Minibinder design against a Heyndrickxia minor capsid protein

The target was a minor capsid protein from Heyndrickxia, possibly a single domain of it. Its binding site was a group of strands and adjoining loops bearing hydrophobic and charged side chains and exposed backbone. The binder was a helical miniprotein of 78 residues. All structures were models, and each change's effect on binding was computed rather than measured.

Target sequence: MMPHTVQLQSYSGSSRYGESYADPVTITHVRVVPKSQLKTQLTFGFNAETIDFASMLFIDVSTSKQITDGAEQDLKIVPKEKDKVIFKGKEYVIQSADELLAGDKVHHYECGLNGV

Starting binder: SRELRERFEGLSPEERRFLREFYGLLRSRYERARARGKKVSLEDLFYATLERYFIISPEYPPEYQVQKIERILEKLLQ

Predicted complex (target, then binder):
């Protein structure tokens, strides 16, 4: 069951005025799961470091939709590290964005989130 | 082997689709773990893949999904 809705703002760069983000894109039919509800830990950083996160965002390519002109459309946005996520009025940053493949196609994304 | 292929072909289309999808996700996790320099057991990969699969597709209780996998494997290995 994918009951949640988030807004995703793609990271577009850094300047002397701070970080820049694209306009929010609403993504429906996703799931945000607190880390305490995950029994398995497979989030990895380079050099054997573990990436810490508070929650994981699941975006399923076949189920999740993005809103364009007030209507749900097939998912085209790709979540990436440093993107901003807004969920229940709180801001998060994607610390890791994993693409999980089934065959040659992306099946879903697993995104580690931390609060801003 | 030919026997394994024949048993796989004897599964329902839905069972074959599930096995391909699950195997693909399992392999994807393995490749990402390896790329990040982490050594993980097959058991850890299996349970992580299963947990996240249920999170995305929670139409059935997890025990039904484990039983489904077990039945498919039994058909494949009999």
């Amino acid at each position: 069951m994918m009951p949640h809705t988030v807004q995703l703002q793609s990271y577009s760069g850094s300047s002397r005025y701070g970080e820049s983000y694209a306009d929010p894109v609403t993504i429906t039919h996703v799931r945000v799961v607190p880390k305490s509800q995950l029994k398995t830990q497979l989030t990895f950083g380079f050099n054997a470091e573990t990436i810490d996160f508070a929650s994981m965002l699941f975006i399923d390519v076949s189920t999740s939709k993005q809103i364009t002109d007030g209507a749900e459309q097939d998912l085209k946005i790709v979540p990436k590290e440093k993107d901003k996520v807004i969920f229940k009025g709180k801001e998060y940053v994607i610390q890791s964005a994993d693409e999980l493949l089934a065959g040659d196609k992306v099946h879903h994304y697993e995104c580690g989130l931390n609060g801003v | 082997s030919r026997e394994l292929r024949e048993r796989f072909e004897g599964l329902s289309p839905e069972e074959r689709r599930f096995l391909r999808e699950f195997y693909g996700l399992l392999r994807s996790r393995y490749e990402r773990a390896r790329a990040r320099g982490k050594k993980v057991s097959l058991e850890d990969l299996f349970y992580a893949t299963l947990e996240r699969y249920f999170i995305i597709s929670p139409e059935y209780p997890p025990e039904y999904q484990v039983q489904k996998i077990e039945r498919i494997l039994e058909k494949l290995l009999q």

In the starting model, the binder's helix 2 lay against target residues Asp98, Leu100, Leu101 and His107. Helix 3 met the target's Leu38 to Thr40 loop, along with Arg31, Phe58, Asp60 and His108. Both helices reached target Glu110. Each mutant carried one change and was compared with the working design, the best one up to that point.

Mutant 1. Gly24Arg, in helix 2, was predicted to impair binding severely. The glycine had only grazed target Leu101, Ala102 and Gly103, and with arginine the complex could not be modelled with confidence. Glycine has no side chain and lets a helix approach a loop closely, so a long charged residue probably had no room.

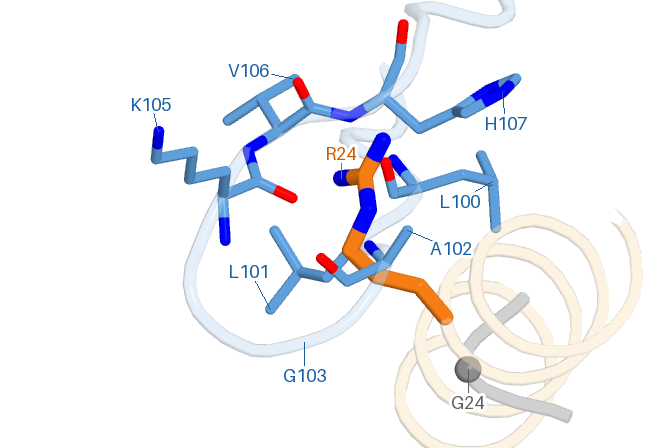
Gly24Arg laid onto the earlier pose near target Leu101, Ala102 and Gly103, with the old residue in gray, the new one in orange and the target's residues in blue. Each close-up shows one of several predicted models, with close polar atoms joined by dashes; the text follows the consensus of the predictions, so the two can differ.

Mutant 2. Ala33Ser, in helix 2, left predicted binding about the same. Alanine had no consistent contact with the target, and serine merely brushed target Phe44. A small hydroxyl presumably had little to offer an aromatic ring at the edge of the site. Alanine was kept.

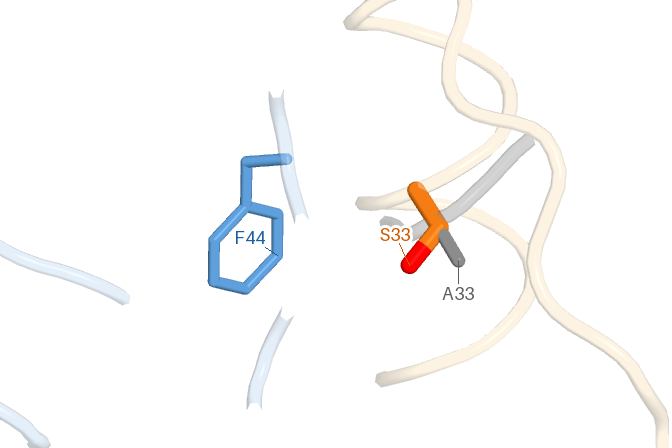
Ala33Ser beside target Phe44.

Mutant 3. With Glu51Arg, in helix 3, the binder was predicted to bind far worse. The glutamate had packed against target Leu38, Lys39 and Thr40, hydrogen bonding to the backbone of the last two and to the Thr40 side chain. The mutant had no reliable placement on the target. A carboxylate accepts hydrogen bonds from backbone NH groups and hydroxyls, whereas arginine donates them, so the change likely removed an anchor on this loop.

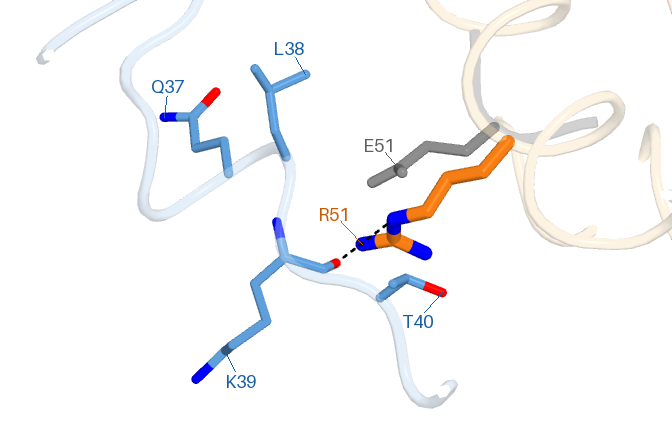
Glu51Arg with the target segment from Gln37 to Thr40.

Mutant 4. Tyr47Thr, in helix 3, made little difference to predicted binding. The tyrosine had made only glancing contact with target Thr40, while the smaller threonine packed against it. Neither the ring nor the new contact seemed to matter much, and tyrosine stayed.

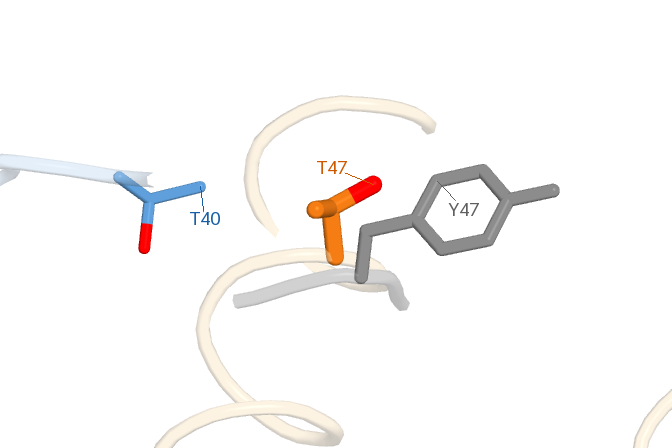
Tyr47Thr next to target Thr40.

Mutant 5. Ala33Tyr was predicted to preserve binding without improving it. Unlike alanine, tyrosine reached across to pack on target Phe46. Aromatic rings often pair well, but this contact with a peripheral loop may have been too exposed to help. Position 33 remained alanine.

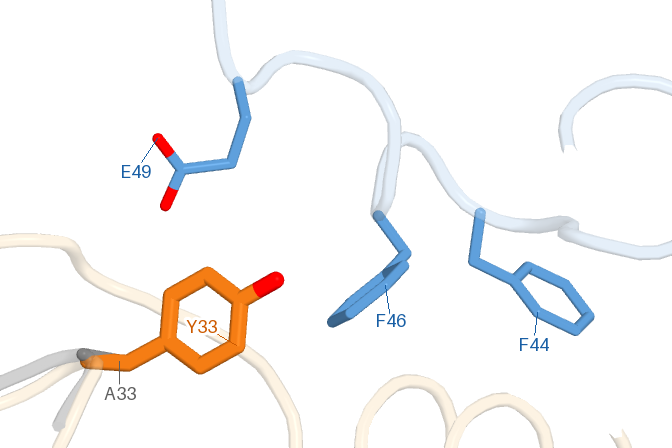
Ala33Tyr near target Phe44, Phe46 and Glu49.

Mutant 6. Ser28Glu, in helix 2, was predicted to weaken binding greatly. Serine had packed on target Leu100 and Leu101 and hydrogen bonded to the Leu101 backbone. Glutamate retained only the Leu101 packing. Elsewhere, binder Arg32 gained a hydrogen bond to the backbone of target Glu99, and binder Arg36 lost its salt bridge to target Asp98. A short hydroxyl apparently suited this close approach to the strand better than a longer, charged side chain.

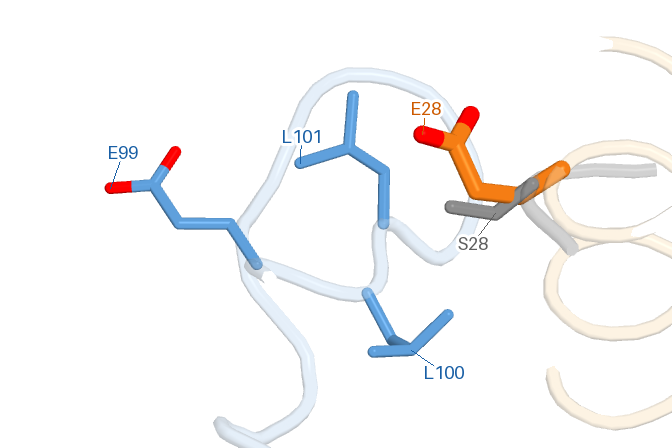
Ser28Glu against target Glu99, Leu100 and Leu101.

Mutant 7. A large loss of binding was predicted for Leu45Tyr, in helix 3. The leucine had no stable target contact, yet the mutant gave no trustworthy model of the complex. Lost contacts could not explain this. The larger ring may have disturbed the binder's own packing or crowded the nearby target loop.

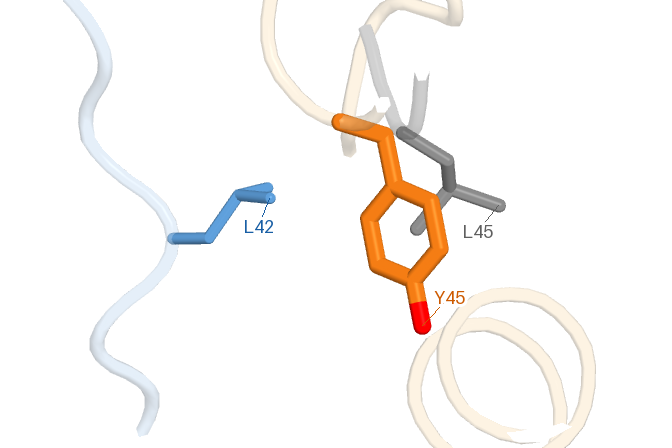
Leu45Tyr laid onto the earlier pose near target Leu42.

Mutant 8. Arg36His, in helix 2, was predicted to bind about as well as the working design. The arginine's salt bridge to target Asp98 gave way to a faint histidine contact with target Gly45, and binder Val40 gained packing on target Leu42. The salt bridge thus seemed dispensable here, perhaps because binder Arg32 could also pair with Asp98. The change was not adopted.

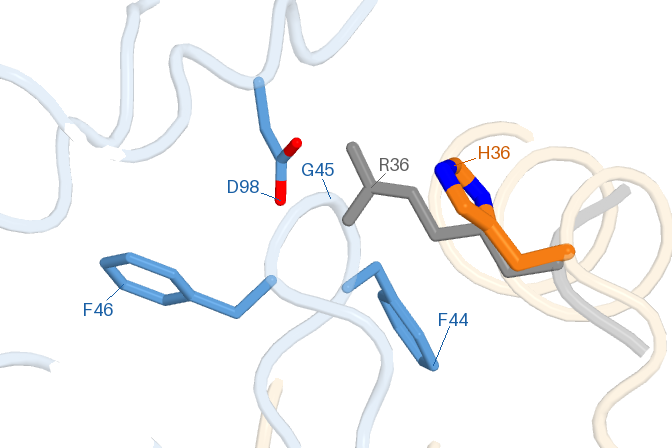
Arg36His among target Phe44, Gly45, Phe46 and Asp98.

Mutant 9. Arg32Leu, in helix 2, was predicted to improve binding. Arginine had packed on target Asp98 and formed a salt bridge with it. Leucine gave up the charge pair, kept the packing and also reached target Leu100. Covering that hydrophobic side chain may have been worth more than an exposed salt bridge, especially with binder Arg36 still available to Asp98. This mutant became the working design.

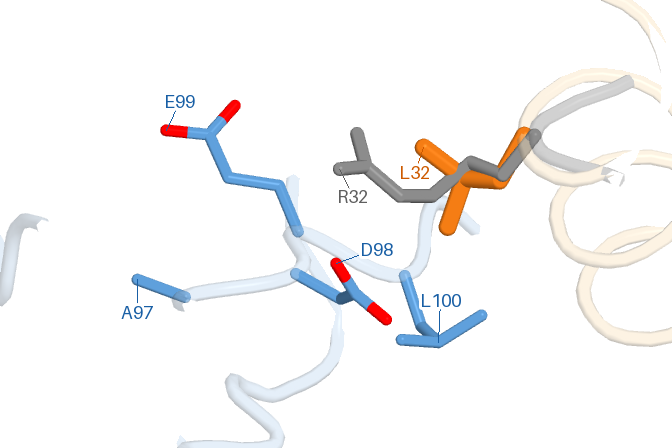
Arg32Leu along the target strand from Ala97 to Leu100.

Mutant 10. Ile56Leu, in helix 3, had no clear effect on predicted binding. Isoleucine had packed on target Met2, Phe58, His107 and His108, and leucine kept all but His107. Binder Arg52 gained a hydrogen bond to the backbone of target Leu42. Binder Leu25 lost its packing on target Leu100 and its backbone hydrogen bond with Leu101, and the Arg36 salt bridge to Asp98 disappeared. A similar aliphatic side chain appeared to serve equally well, and isoleucine was retained.

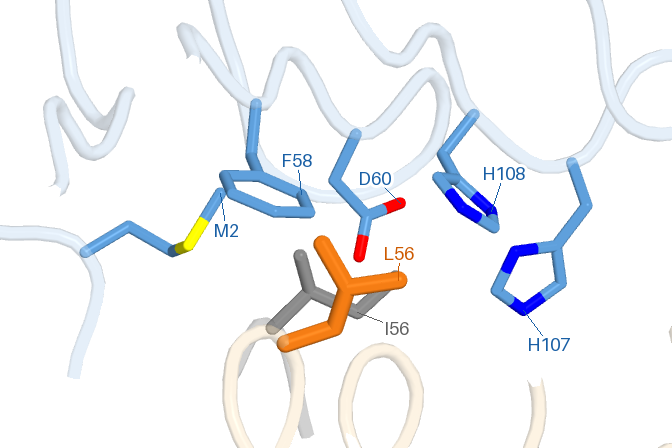
Ile56Leu with target Met2, Phe58, Asp60, His107 and His108.

Mutant 11. Arg29Tyr, in helix 2, was predicted to impair binding sharply. Arginine had packed on target Leu100 and formed a salt bridge with target Glu110. Tyrosine packed on both and hydrogen bonded to target His108 and Glu110. However, binder Leu25 and Leu32 came off Leu100, and Leu25 lost its backbone hydrogen bond with Leu101. The new hydrogen bonds apparently could not replace the charge pair, and the rigid ring may have fitted poorly.

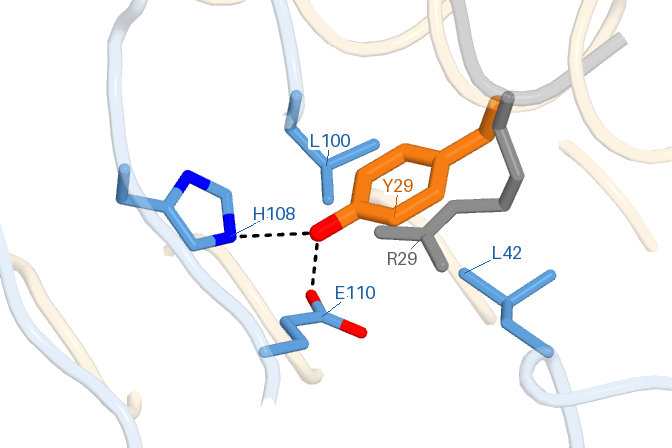
Arg29Tyr among target Leu42, Leu100, His108 and Glu110.

Mutant 12. Predicted binding was essentially unchanged by Ile56Val. Valine kept the packing on target Met2, Phe58 and His108, and met Asp60 in place of His107. A slightly shorter branched side chain seemed sufficient to cover the patch. The working design kept isoleucine.

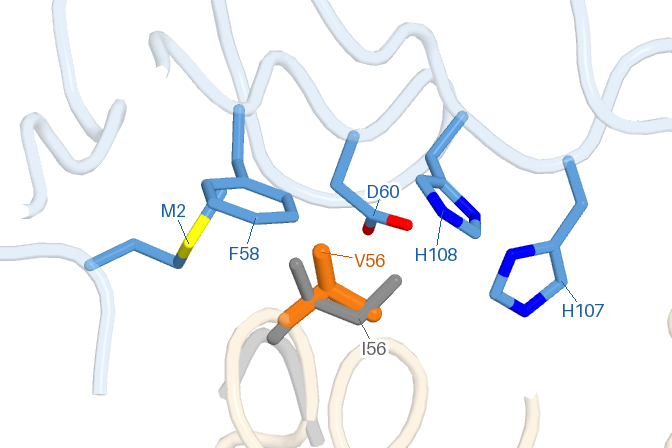
Ile56Val with target Met2, Phe58, Asp60, His107 and His108.

Mutant 13. Tyr53Arg, in helix 3, was predicted to strengthen binding. Tyrosine had only skimmed target His107, and arginine made no lasting target contact, so the contacts did not account for the gain. Longer-range attraction to the site's acidic residues, or an effect on the binder's own helix, was possible. The change joined Arg32Leu in the working design.

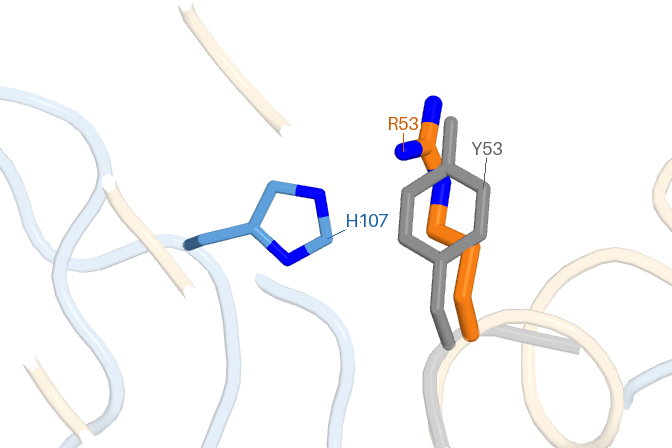
Tyr53Arg near target His107.

Mutant 14. Phe54Gln, in helix 3, was predicted to bind much worse. Phenylalanine had no regular target contact, whereas glutamine packed on target Thr40 and hydrogen bonded to its backbone. Binder Glu21 also gained packing and a hydrogen bond with target His107. In exchange, binder Arg52 lost a hydrogen bond to Thr40, Ile55 lost its backbone hydrogen bond to target Arg31, and Pro58 left target Met1. The phenylalanine may have supported helix 3 from within the binder, holding its neighbors in position.

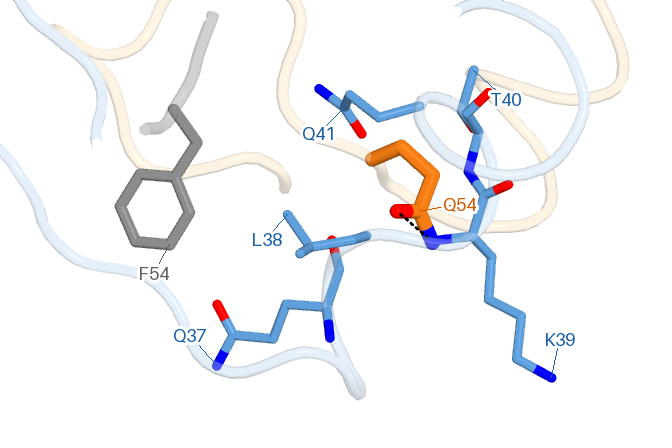
Phe54Gln, with the earlier binder laid onto the new pose, beside the target segment from Gln37 to Gln41.

Mutant 15. Ile56Leu, now alongside Arg53, was again predicted to leave binding much as it was. In this background isoleucine had packed on target Phe58, Asp60 and His108, and leucine exchanged Asp60 for Met2. Binder Glu21 gained a hydrogen bond to target His107, while Leu25 and Leu32 lost their packing on target Leu100. That these losses were tolerated cast some doubt on Leu100 packing as the sole explanation for mutants 9 and 11. Isoleucine stayed.

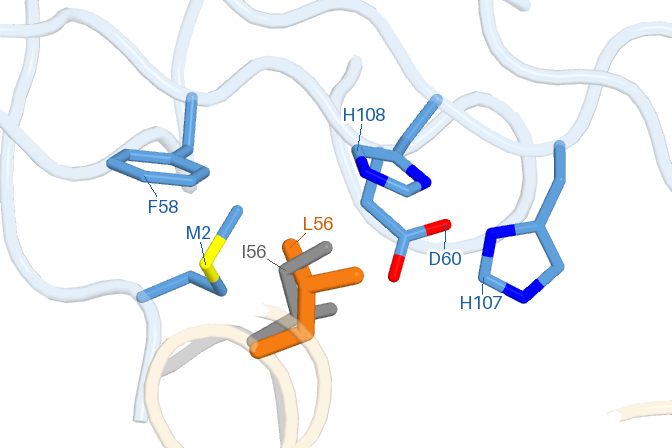
Ile56Leu in the Arg53 background, with target Met2, Phe58, Asp60, His107 and His108.

Mutant 16. Arg29Tyr in the Arg53 background was also predicted to weaken binding severely. The binder took up a different pose, in which tyrosine had no persistent target contact in place of the arginine's Leu100 packing and Glu110 salt bridge. Together with mutant 11, this suggested that Arg29 helped to seat helix 2 on the target.

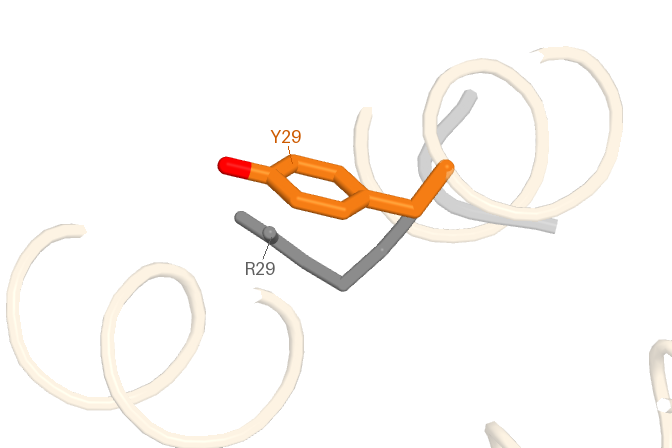
Arg29Tyr, with the earlier binder laid onto the new pose and no target residue close enough to draw.

Mutant 17. With Ile56Gly, binding was predicted to be far worse. The packing on target Phe58, Asp60 and His108 vanished, leaving marginal contacts with target Met1 and Arg31, although binder Arg53 now packed on target His107. Since leucine and valine had both been tolerated, the likely cause was the loss of hydrophobic bulk, perhaps compounded by glycine loosening the helix.

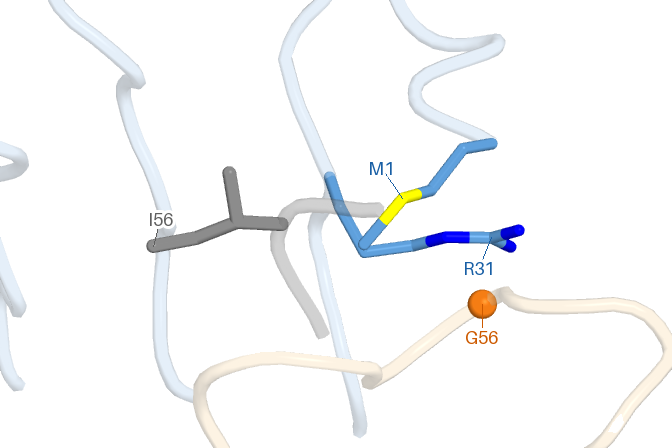
Ile56Gly, with the earlier binder laid onto the new pose, near target Met1 and Arg31.

The best design overall was mutant 13, carrying Arg32Leu and Tyr53Arg. It was predicted to bind better than the starting binder, and its interface was modelled with confidence.

Final binder: SRELRERFEGLSPEERRFLREFYGLLRSRYELARARGKKVSLEDLFYATLERRFIISPEYPPEYQVQKIERILEKLLQ

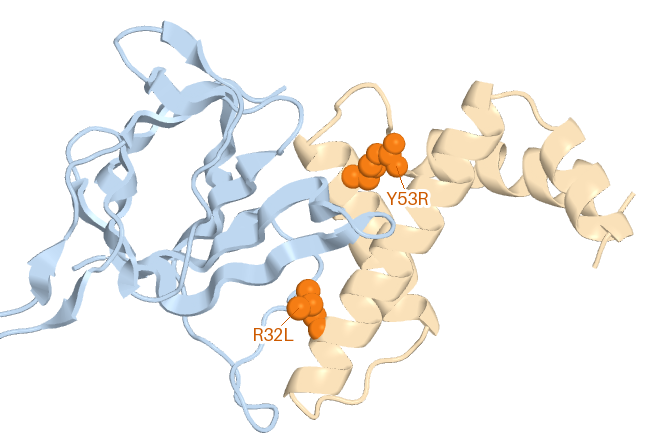
The whole final complex, with the target in pale blue, the binder in pale orange and the side chains that differ from the start as orange spheres.

On helix 2, the predictions favored close approach to the target's Leu100 and Leu101: glycine at binder position 24, a small hydrogen-bonding serine at 28, and leucine over arginine at 32, with Leu25 also packing there. Position 29 favored arginine, which both lay on Leu100 and paired with target Glu110.

On helix 3, they favored a hydrogen-bond acceptor, Glu51, against the target's Lys39 and Thr40, and a branched aliphatic residue at position 56 over target Phe58 and His108. Binder Arg52 linked target Thr40 and Glu110, and Ile55 lay on target Arg31 and Phe58, though neither was varied. Arginine was preferred to tyrosine at 53 for reasons that remained unclear.

The changes to avoid, by these predictions, were long charged residues at 24 or 28, tyrosine at 29, charge reversal at 51 and glycine at 56. Binder Leu45 and Phe54 were also best kept despite lacking steady target contacts, while the substitutions tried at 33, 36 and 47 made little difference.